Scientist: Which surface does this antibody Fv cover on the archaeal VapC9 PIN-like domain protein?

The target sequence: MQKVLVDTCGWVAIVEAGLHLDQELSNLVGTFELVLLKSVEEELQEIQAQRAGTLLLDLLEKKSIQGEPPADAGNHTDDHLLALAKENSWPVITVDTGLKQRLVETGCQVIEVAQRRRLRMLK

The starting design: VH: EVQLVESGGGLVQPGGSLRLSCAASGFTFNVIQMHWVRQAPGKGLEWVSAIFLLSGATYYADSVKGRFTISRDNSKNTLYLQMNSLRAEDTAVYYCARIVVGSWLSFIGFDVWGQGTLVTVSS VL: DIQMTQSPSSLSASVGDRVTITCQASQDISDDLNWYQQKPGKAPKLLIYDADNLHTGVPSRFSGSGSGTDFTFTISSLQPEDIATYYCQQDDYIPWTFGQGTKVEIK

Co-folded model of the target and the binder:
């Protein structure tokens, strides 16, 4: 079972694209389980409250386990995601250009939402 | 009750400009995209443009790219289509329509449309 | 871009007849296909989403089926109020695209 980290912007992109998450992600990595950081969950809750829209957070919780960043990973969500991805070799779902570049430079796998209702693995 | 009402259509000369508005009322929290779709007289439906409400990302049909701009007013429930460099082939009824996301990451299609506003581009 | 091809372009049938319209996508769109009804002078009305789900309030004589590239829309018993043009539309790939429409008339 492949663990897959999810970034805040990655989940937003999944929801807005209405993509077939189970089909798309299992085509890339096989059987999977999302890893949800508390900081990502809090960011998503704030976005939902500010924009009066739904982010389907109950679905995200059903498909996720909670992840804990390493104690020395700093305070920023991007640093937490990078640390866990590097330590565990887990791919990260994100569309943030800065985080994608950092992940690739570190040798971590990146999954992004394409302009279509599809996921793709970078490189 | 959910309603979409277009306005701003009219007669305009080639090369001219026009701004369409779509006023929305009765929105539910699961609306994630707004679209413009047009129909030339006696012809079929043609997708024109979309805006993703959470990210603000915009998309355009090739036939209008560079000439049309979709936008929305965050303080109002109003969608806009700025149309510049108008051509005779832009003559159509312009509809606004919404996309909602279901609880299983599915679209329900364009479930609500406005009544349409006619744009005529003629010398 | 995904081309959507409907067949036939038009048809005439009697009240009570079974009507079948097909829609073919130029590439696999899973079940991401919707069907709309448009009466003259009116906005389109959603009938079916995700190939086979009947939208709320739509009569049960309307149905859809298919996945991948080949889709079918059926009116089990044509009624006078079903005179309209019917469109398929894919929502899997941007730009979203419509079929050219099928005009349904009563004999």
């Amino acid at each position: 079972m492949q663990k897959v980290l999810v970034d805040t912007c990655g989940w937003v992109a999944i929801v807005e694209a209405g993509l077939h998450l189970d089909q798309e992600l299992s085509n890339l990595v096989g059987t999977f389980e999302l890893v949800l950081l508390k900081s990502v969950e809090e960011e998503l809750q704030e976005i939902q409250a500010q924009r009066a829209g739904t982010l389907l957070l109950d679905l995200l919780e059903k498909k996720s386990i909670q992840g804990e960043p390493p104690a020395d990973a700093g305070n920023h969500t991007d640093d937490h995601l990078l640390a866990l991805a590097k330590e565990n070799s887990w791919p990260v779902i994100t569309v943030d250009t800065g985080l994608k570049q950092r992940l690739v430079e570190t040798g971590c796998q990146v999954i992004e939402v394409a302009q279509r209702r599809r996921l793709r693995m970078l490189k | 009750e959910v309603q979409l009402v277009e306005s701003g259509g009219g007669l305009v000369q080639p090369g001219g400009s026009l701004r369409l508005s779509c006023a929305a009322s009765g929105f539910t929290f699961n609306v994630i995209q707004m679209h413009w779709v047009r129909q030339a007289p006696g012809k079929g439906l043609e997708w024109v443009s979309a805006i993703f409400l959470l990210s603000g990302a915009t998309y355009y049909a090739d036939s209008v790219k560079g000439r049309f701009t979709i936008s929305r007013d965050n303080s109002k429930n109003t969608l806009y289509l700025q149309m510049n460099s108008l051509r005779a082939e832009d003559t159509a009824v312009y509809y606004c329509a919404r996309i909602v996301v279901g609880s299983w990451l599915s679209f329900i299609g364009f479930d609500v449309w406005g009544q349409g506003t006619l744009v005529t581009v003629s010398s | 871009d995904i081309q959507m091809t409907q067949s036939p372009s038009s048809l005439s049938a009697s009240v009570g007849d079974r009507v079948t319209i097909t829609c073919q996508a130029s590439q696999d769109i899973s079940d991401d296909l919707n069907w709309y009804q448009q009466k003259p002078g009116k906005a389109p009305k959603l009938l079916i989403y995700d190939a086979d789900n009947l939208h709320t309030g739509v009569p049960s004589r309307f149905s859809g089926s298919g996945s991948g590239t080949d889709f079918t829309f059926t009116i089990s018993s044509l009624q006078p109020e079903d005179i309209a043009t019917y469109y398929c539309q894919q929502d899997d790939y941007i730009p979203w695209t419509f079929g050219q429409g099928t005009k349904v008339e009563i004999k």

Colleague: A partly hydrophobic patch of helices and loops around Val15, Glu16 and Leu56, extending to His20 and the basic stretch Arg116 to Arg118. Numbering is sequential along each chain. Binder residues carry HC or LC for heavy or light chain, and unprefixed residues are the target's. All structures and binding effects here are computed, not measured.

Scientist: With the starting design as the reference, how does HC p.Gly56Ala with LC p.Asp92Thr fare?

Colleague: It ranks worse. HC Gly56 has no stable contact, whereas LC Asp92 forms a salt bridge with Arg118 that threonine cannot. Lost charge may matter, but the candidate's pose is uncertain.

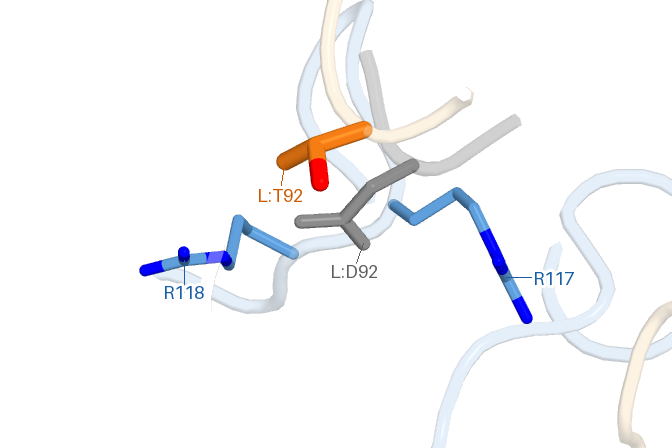
LC p.Asp92Thr near Arg117 and Arg118, with old side chains gray, new ones orange and target residues blue. Only one of the repeated predictions is pictured each time, with dashes for its possible hydrogen bonds; the description keeps to bonds found in a majority of the models.

Scientist: What about HC p.Ser55Gly with LC p.Asp92Tyr?

Colleague: Predicted affinity falls sharply. No reliable pose emerges, but the substitutions remove both a hydroxyl that hydrogen-bonds to Glu16 and the charge facing Arg118.

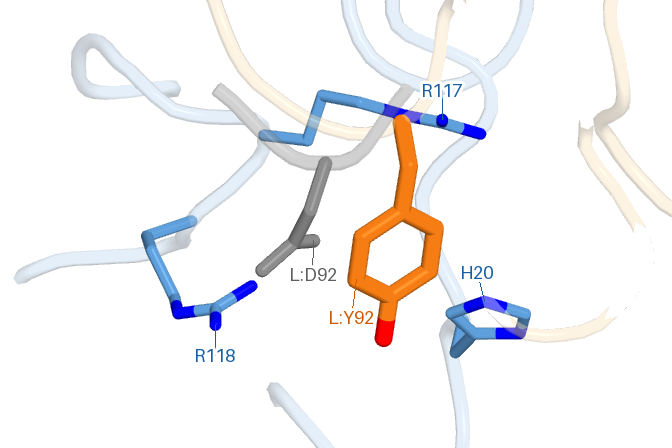
LC p.Asp92Tyr near His20, Arg117 and Arg118.

Scientist: And HC p.Leu53Gly with HC p.Ser55Tyr?

Colleague: The calculation strongly disfavors them. HC Leu53 bonds to Arg51 through its backbone, which glycine might loosen, and tyrosine may be too large beside Glu16. The placement is too uncertain to tell.

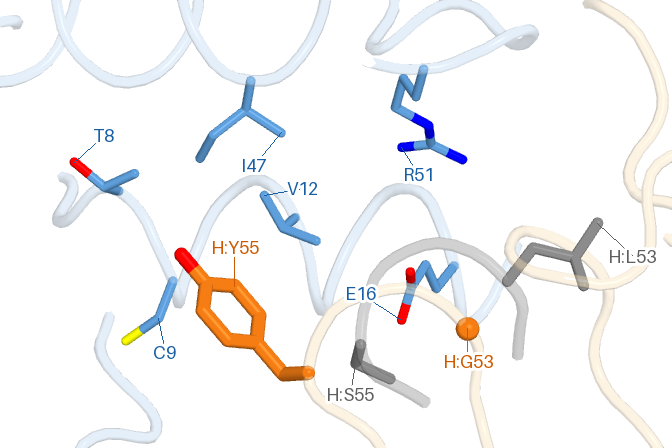
HC p.Leu53Gly and HC p.Ser55Tyr amid target residues including Glu16 and Arg51.

Scientist: Suppose HC p.Ser55Lys comes with HC p.Gly102Tyr?

Colleague: That ranks far worse, without a dependable pose. Lysine could in principle pair with Glu16, but may fit less well than serine. Tyrosine adds bulk where HC Gly102 just grazes Leu56.

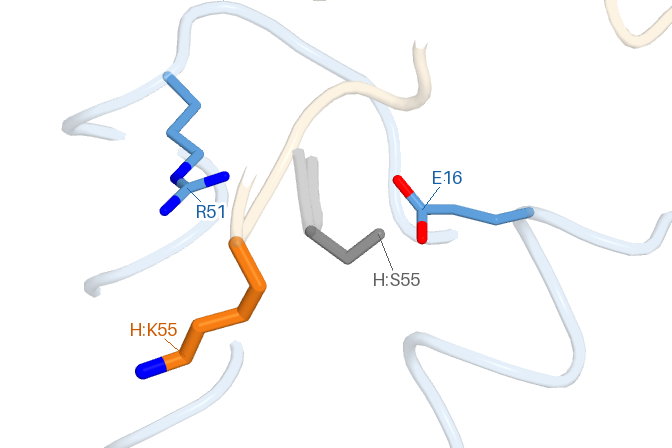
HC p.Ser55Lys overlaid on the reference pose, near Glu16 and Arg51.

Scientist: How do HC p.Phe29Trp and HC p.Ile32Leu compare?

Colleague: This candidate is predicted to bind more weakly. HC Phe29 lies against Thr54 with a backbone hydrogen bond, while tryptophan only skims Ala52 and Thr54, perhaps being too large. HC residue 32 shifts from Glu16 to Val15.

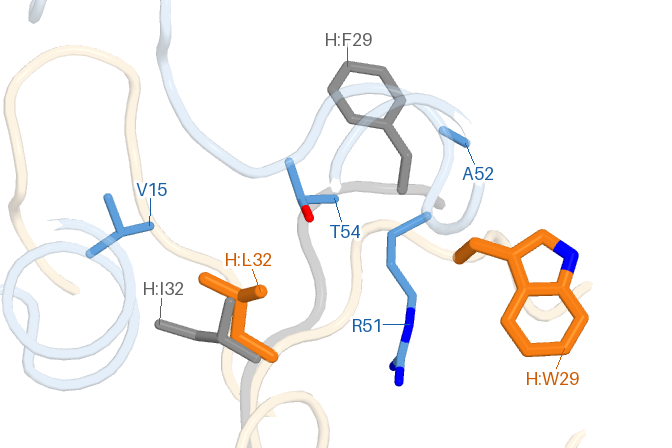
HC p.Phe29Trp and HC p.Ile32Leu near Val15 and Thr54, with the old binder overlaid on the new pose.

Scientist: What of HC p.Ile32Val with HC p.Leu54Phe?

Colleague: Predicted affinity drops steeply. HC Leu54 nestles among Val12, Glu16, Arg51 and Leu55, where a ring may not fit, and valine shortens a side chain resting on Glu16. The new geometry is unresolved.

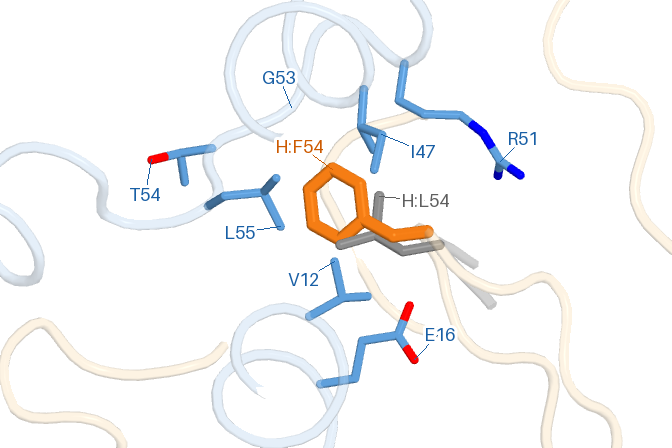
HC p.Leu54Phe near Val12, Glu16, Arg51 and Leu55.

Scientist: And HC p.Leu105Asn with LC p.Asp92Glu?

Colleague: They rank much worse, and the pose is unreliable. HC Leu105 covers Ile14, Val15, Leu21, Leu56 and Leu59, while glutamate keeps LC Asp92's charge but lengthens its reach. Either substitution could be responsible.

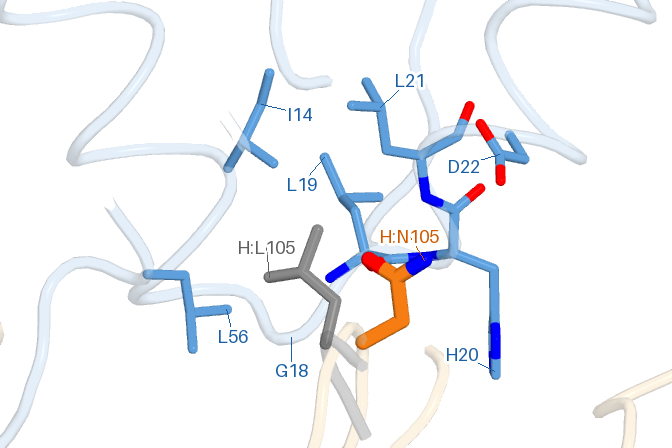
HC p.Leu105Asn near Ile14, Leu21 and Leu56.

Scientist: What happens with HC p.Leu53Tyr and HC p.Gly102Arg?

Colleague: The pair is heavily disfavored by the calculation. Both add bulk, at the backbone link to Arg51 and beside Leu56 respectively. Crowding is plausible, though no trustworthy pose confirms it.

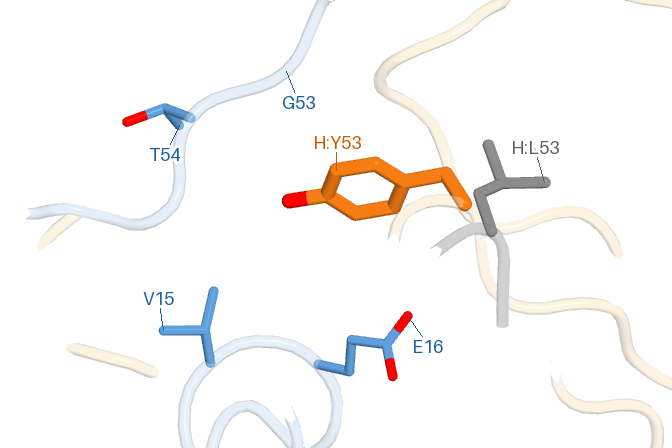
HC p.Leu53Tyr near Val15, Glu16, Gly53 and Thr54.

Scientist: How about HC p.Phe52Tyr with HC p.Leu54Asp?

Colleague: Predicted binding is far weaker. Both original residues lean on Glu16, and aspartate would trade hydrophobic packing for a like charge beside it. That remains inference, since the pose is doubtful.

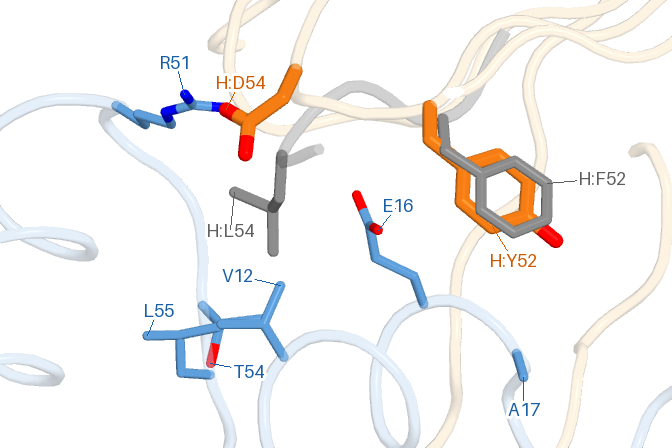
HC p.Phe52Tyr and HC p.Leu54Asp overlaid on the reference pose, near Val12, Glu16 and Arg51.

Scientist: What do HC p.Phe107Tyr and LC p.Asp32Ser do?

Colleague: Predicted affinity rises, and this becomes the reference. HC Phe107 only packs, on Ala17, Gly18 and Arg117, while tyrosine also hydrogen-bonds to the backbone of Ile14 and Val15. That may outweigh LC residue 32 giving up His20 and trading its Arg117 salt bridge for a hydrogen bond.

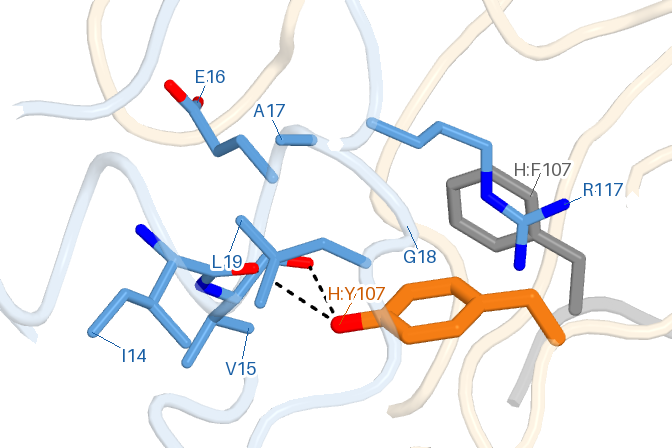
HC p.Phe107Tyr near Ile14, Val15, Gly18 and Arg117.

Scientist: From there, HC p.Phe29Asp with HC p.Ser106Thr?

Colleague: It ranks far worse. HC residue 29 keeps its backbone bond to Thr54, and HC residue 106 has no lasting contact either way, so the contacts don't explain it. Losing the aromatic ring might unsettle the loop.

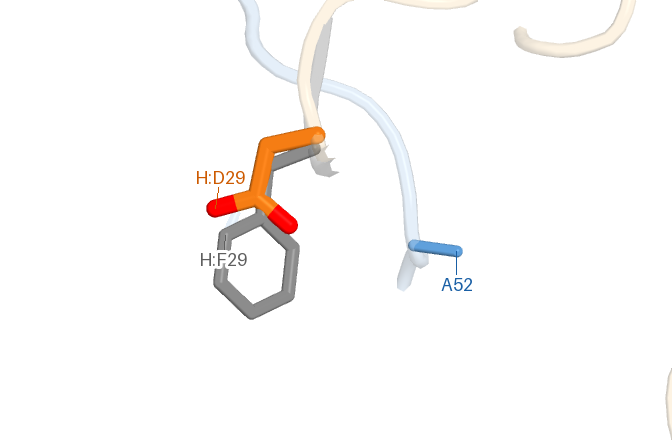
HC p.Phe29Asp near Ala52.

Scientist: And LC p.Ser30Asn with LC p.Ser32Tyr?

Colleague: The calculation favors them, and both carry forward. LC Asn30 hydrogen-bonds to Gln23, which serine only brushes. Where LC Ser32 bonds just to Arg117, tyrosine packs against His20 and Arg117 and bonds to their backbones, so longer reach probably helps. HC Tyr107 gains bonds to the Glu16 and Ala17 backbone, though HC Gln33 loses its bond to Glu16.

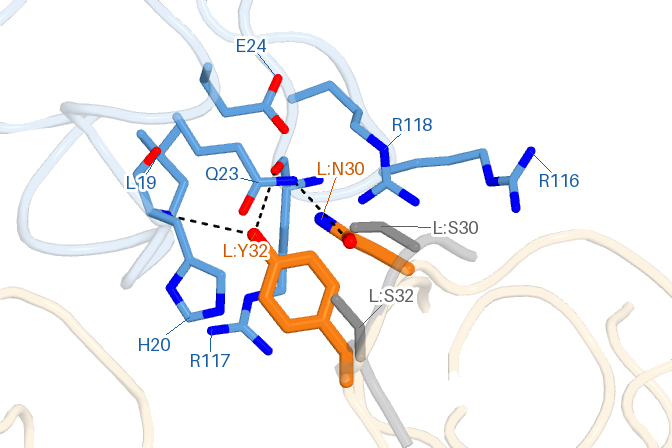
LC p.Ser30Asn and LC p.Ser32Tyr near His20, Gln23 and Arg117.

Scientist: What about HC p.Ser103Asp with HC p.Leu105Ser?

Colleague: Predicted affinity is about unchanged, so the reference stays. HC Ser105 gives up leucine's hydrophobic packing but hydrogen-bonds to the Leu19 backbone, which may compensate. HC residue 103 remains peripheral, near Leu59.

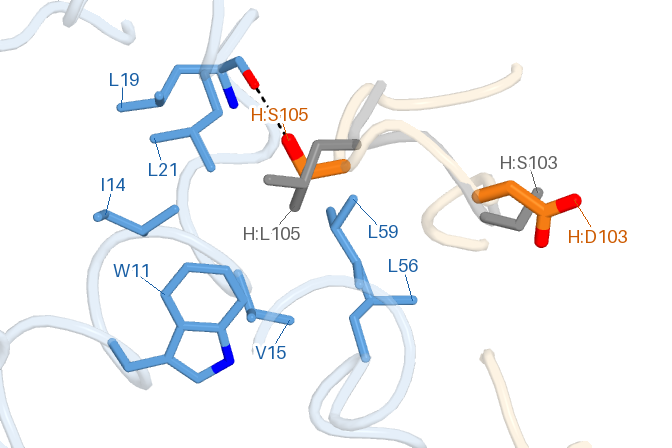
HC p.Ser103Asp and HC p.Leu105Ser near Leu19, Leu56 and Leu59.

Scientist: How does HC p.Ser106Thr do alongside LC p.Tyr93Asp?

Colleague: This candidate is predicted to bind more tightly and becomes the reference. LC Asp93 loses tyrosine's contacts with Gln115 but still rests on Arg116, where negative charge plausibly suits the basic stretch. HC Thr106, like serine, only grazes Gly18, His20 and Arg117. Neither substitution is isolated.

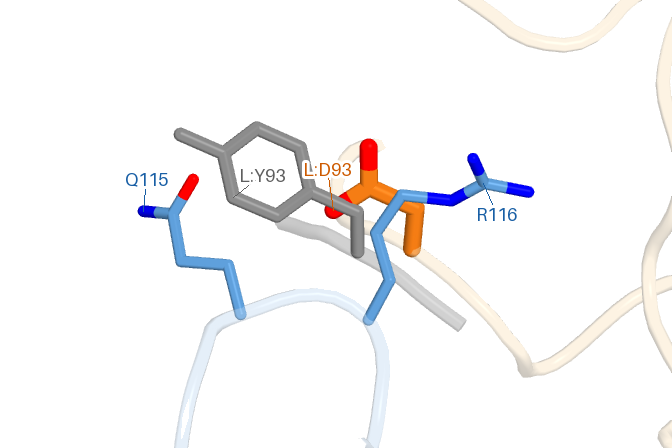
LC p.Tyr93Asp near Gln115 and Arg116.

Scientist: And LC p.Asp92Pro alone?

Colleague: Predicted affinity falls a long way. In this reference, LC Asp92 forms salt bridges with Arg116 and Arg118, whereas proline merely packs on Arg116 and Arg117. HC Tyr107 also loses its bonds to Glu16 and Ala17. Lost charge and a constrained backbone may both contribute.

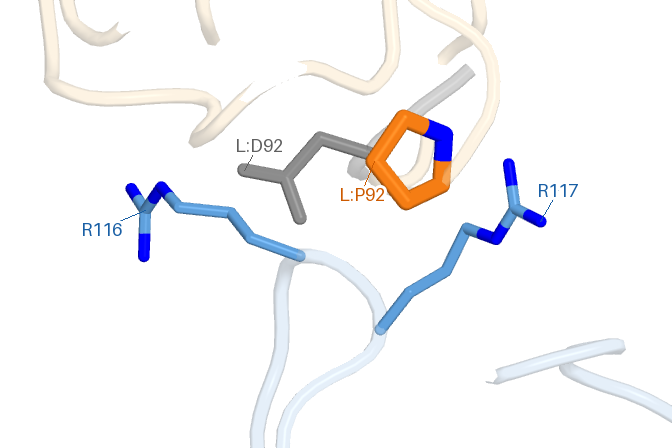
LC p.Asp92Pro near Arg116 and Arg117, with the old binder overlaid on the new pose.

Scientist: What of HC p.Val101Ile with LC p.Asp92Leu?

Colleague: They rank worse. HC residue 101 rests on Leu56 either way, but LC Leu92 swaps the salt bridges for packing on Arg117, and LC Asp28 and LC Asp93 lose contacts with Arg116. The missing charge seems the likelier cause.

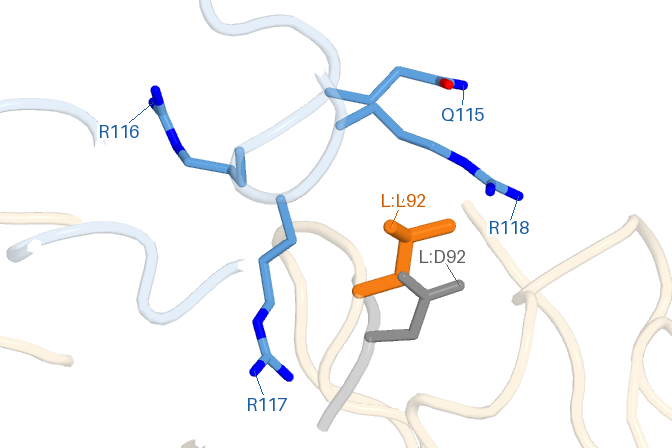
LC p.Asp92Leu near Gln115, Arg116, Arg117 and Arg118.

Scientist: And LC p.Asp31Thr?

Colleague: It is favored by the calculation and is kept. LC Asp31 packs against and hydrogen-bonds to His20, which threonine hardly reaches. However, LC Asn30 now bonds to both His20 and Gln23, and LC Tyr32 gains packing on Arg118, so the benefit may come through these neighbors.

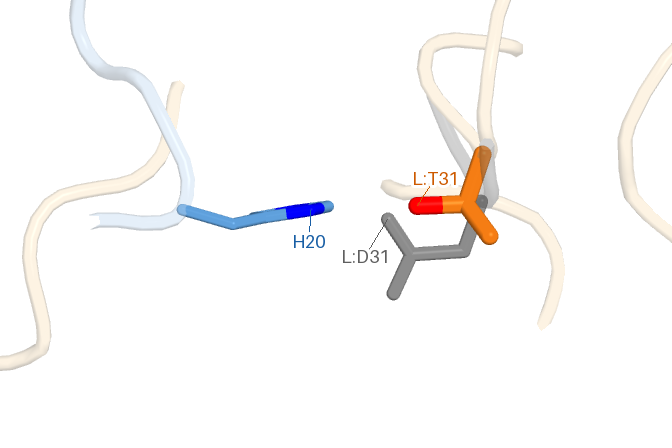
LC p.Asp31Thr near His20.

Scientist: Which design is best overall?

Colleague: That one, which ranks far better than the start and has a confidently predicted interface. It carries HC p.Ser106Thr, HC p.Phe107Tyr, LC p.Ser30Asn, LC p.Asp31Thr, LC p.Asp32Tyr and LC p.Tyr93Asp.

Its sequence: VH: EVQLVESGGGLVQPGGSLRLSCAASGFTFNVIQMHWVRQAPGKGLEWVSAIFLLSGATYYADSVKGRFTISRDNSKNTLYLQMNSLRAEDTAVYYCARIVVGSWLTYIGFDVWGQGTLVTVSS VL: DIQMTQSPSSLSASVGDRVTITCQASQDINTYLNWYQQKPGKAPKLLIYDADNLHTGVPSRFSGSGSGTDFTFTISSLQPEDIATYYCQQDDDIPWTFGQGTKVEIK

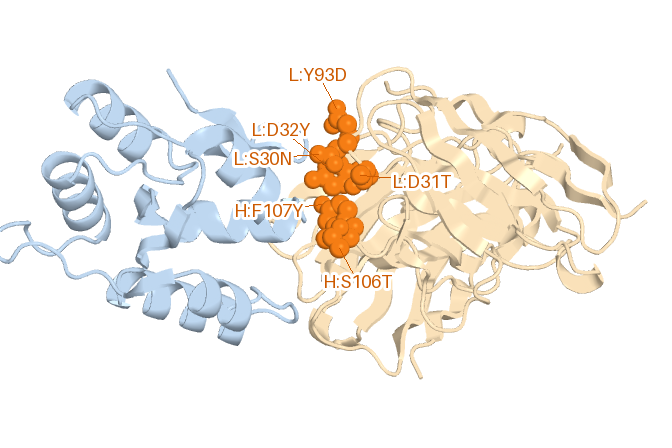
The final complex, with the target pale blue, the binder pale orange and side chains that differ from the start as orange spheres.

Scientist: So what does this target want from a binder?

Colleague: The predictions favor keeping HC Phe29 at Thr54, and HC Phe52, HC Leu53, HC Leu54 and small, polar HC Ser55 around Glu16 and Arg51. HC Val101 and HC Leu105 cover the hydrophobic patch, although a candidate with HC Ser105 holds level. Tyrosines at HC 107 and LC 32 combine packing with hydrogen bonds to the target's backbone. His20 and Gln23 suit LC Asn30 with a neutral LC Thr31 beside it, and the arginines suit aspartates at LC 91, 92 and probably 93.

The predictions argue against replacing LC Asp92, as even the candidate with glutamate ranks worse. They also discourage disturbing HC 29 or HC 52 to 55, or adding bulk at HC 102, though that evidence comes from paired substitutions, mostly with uncertain poses.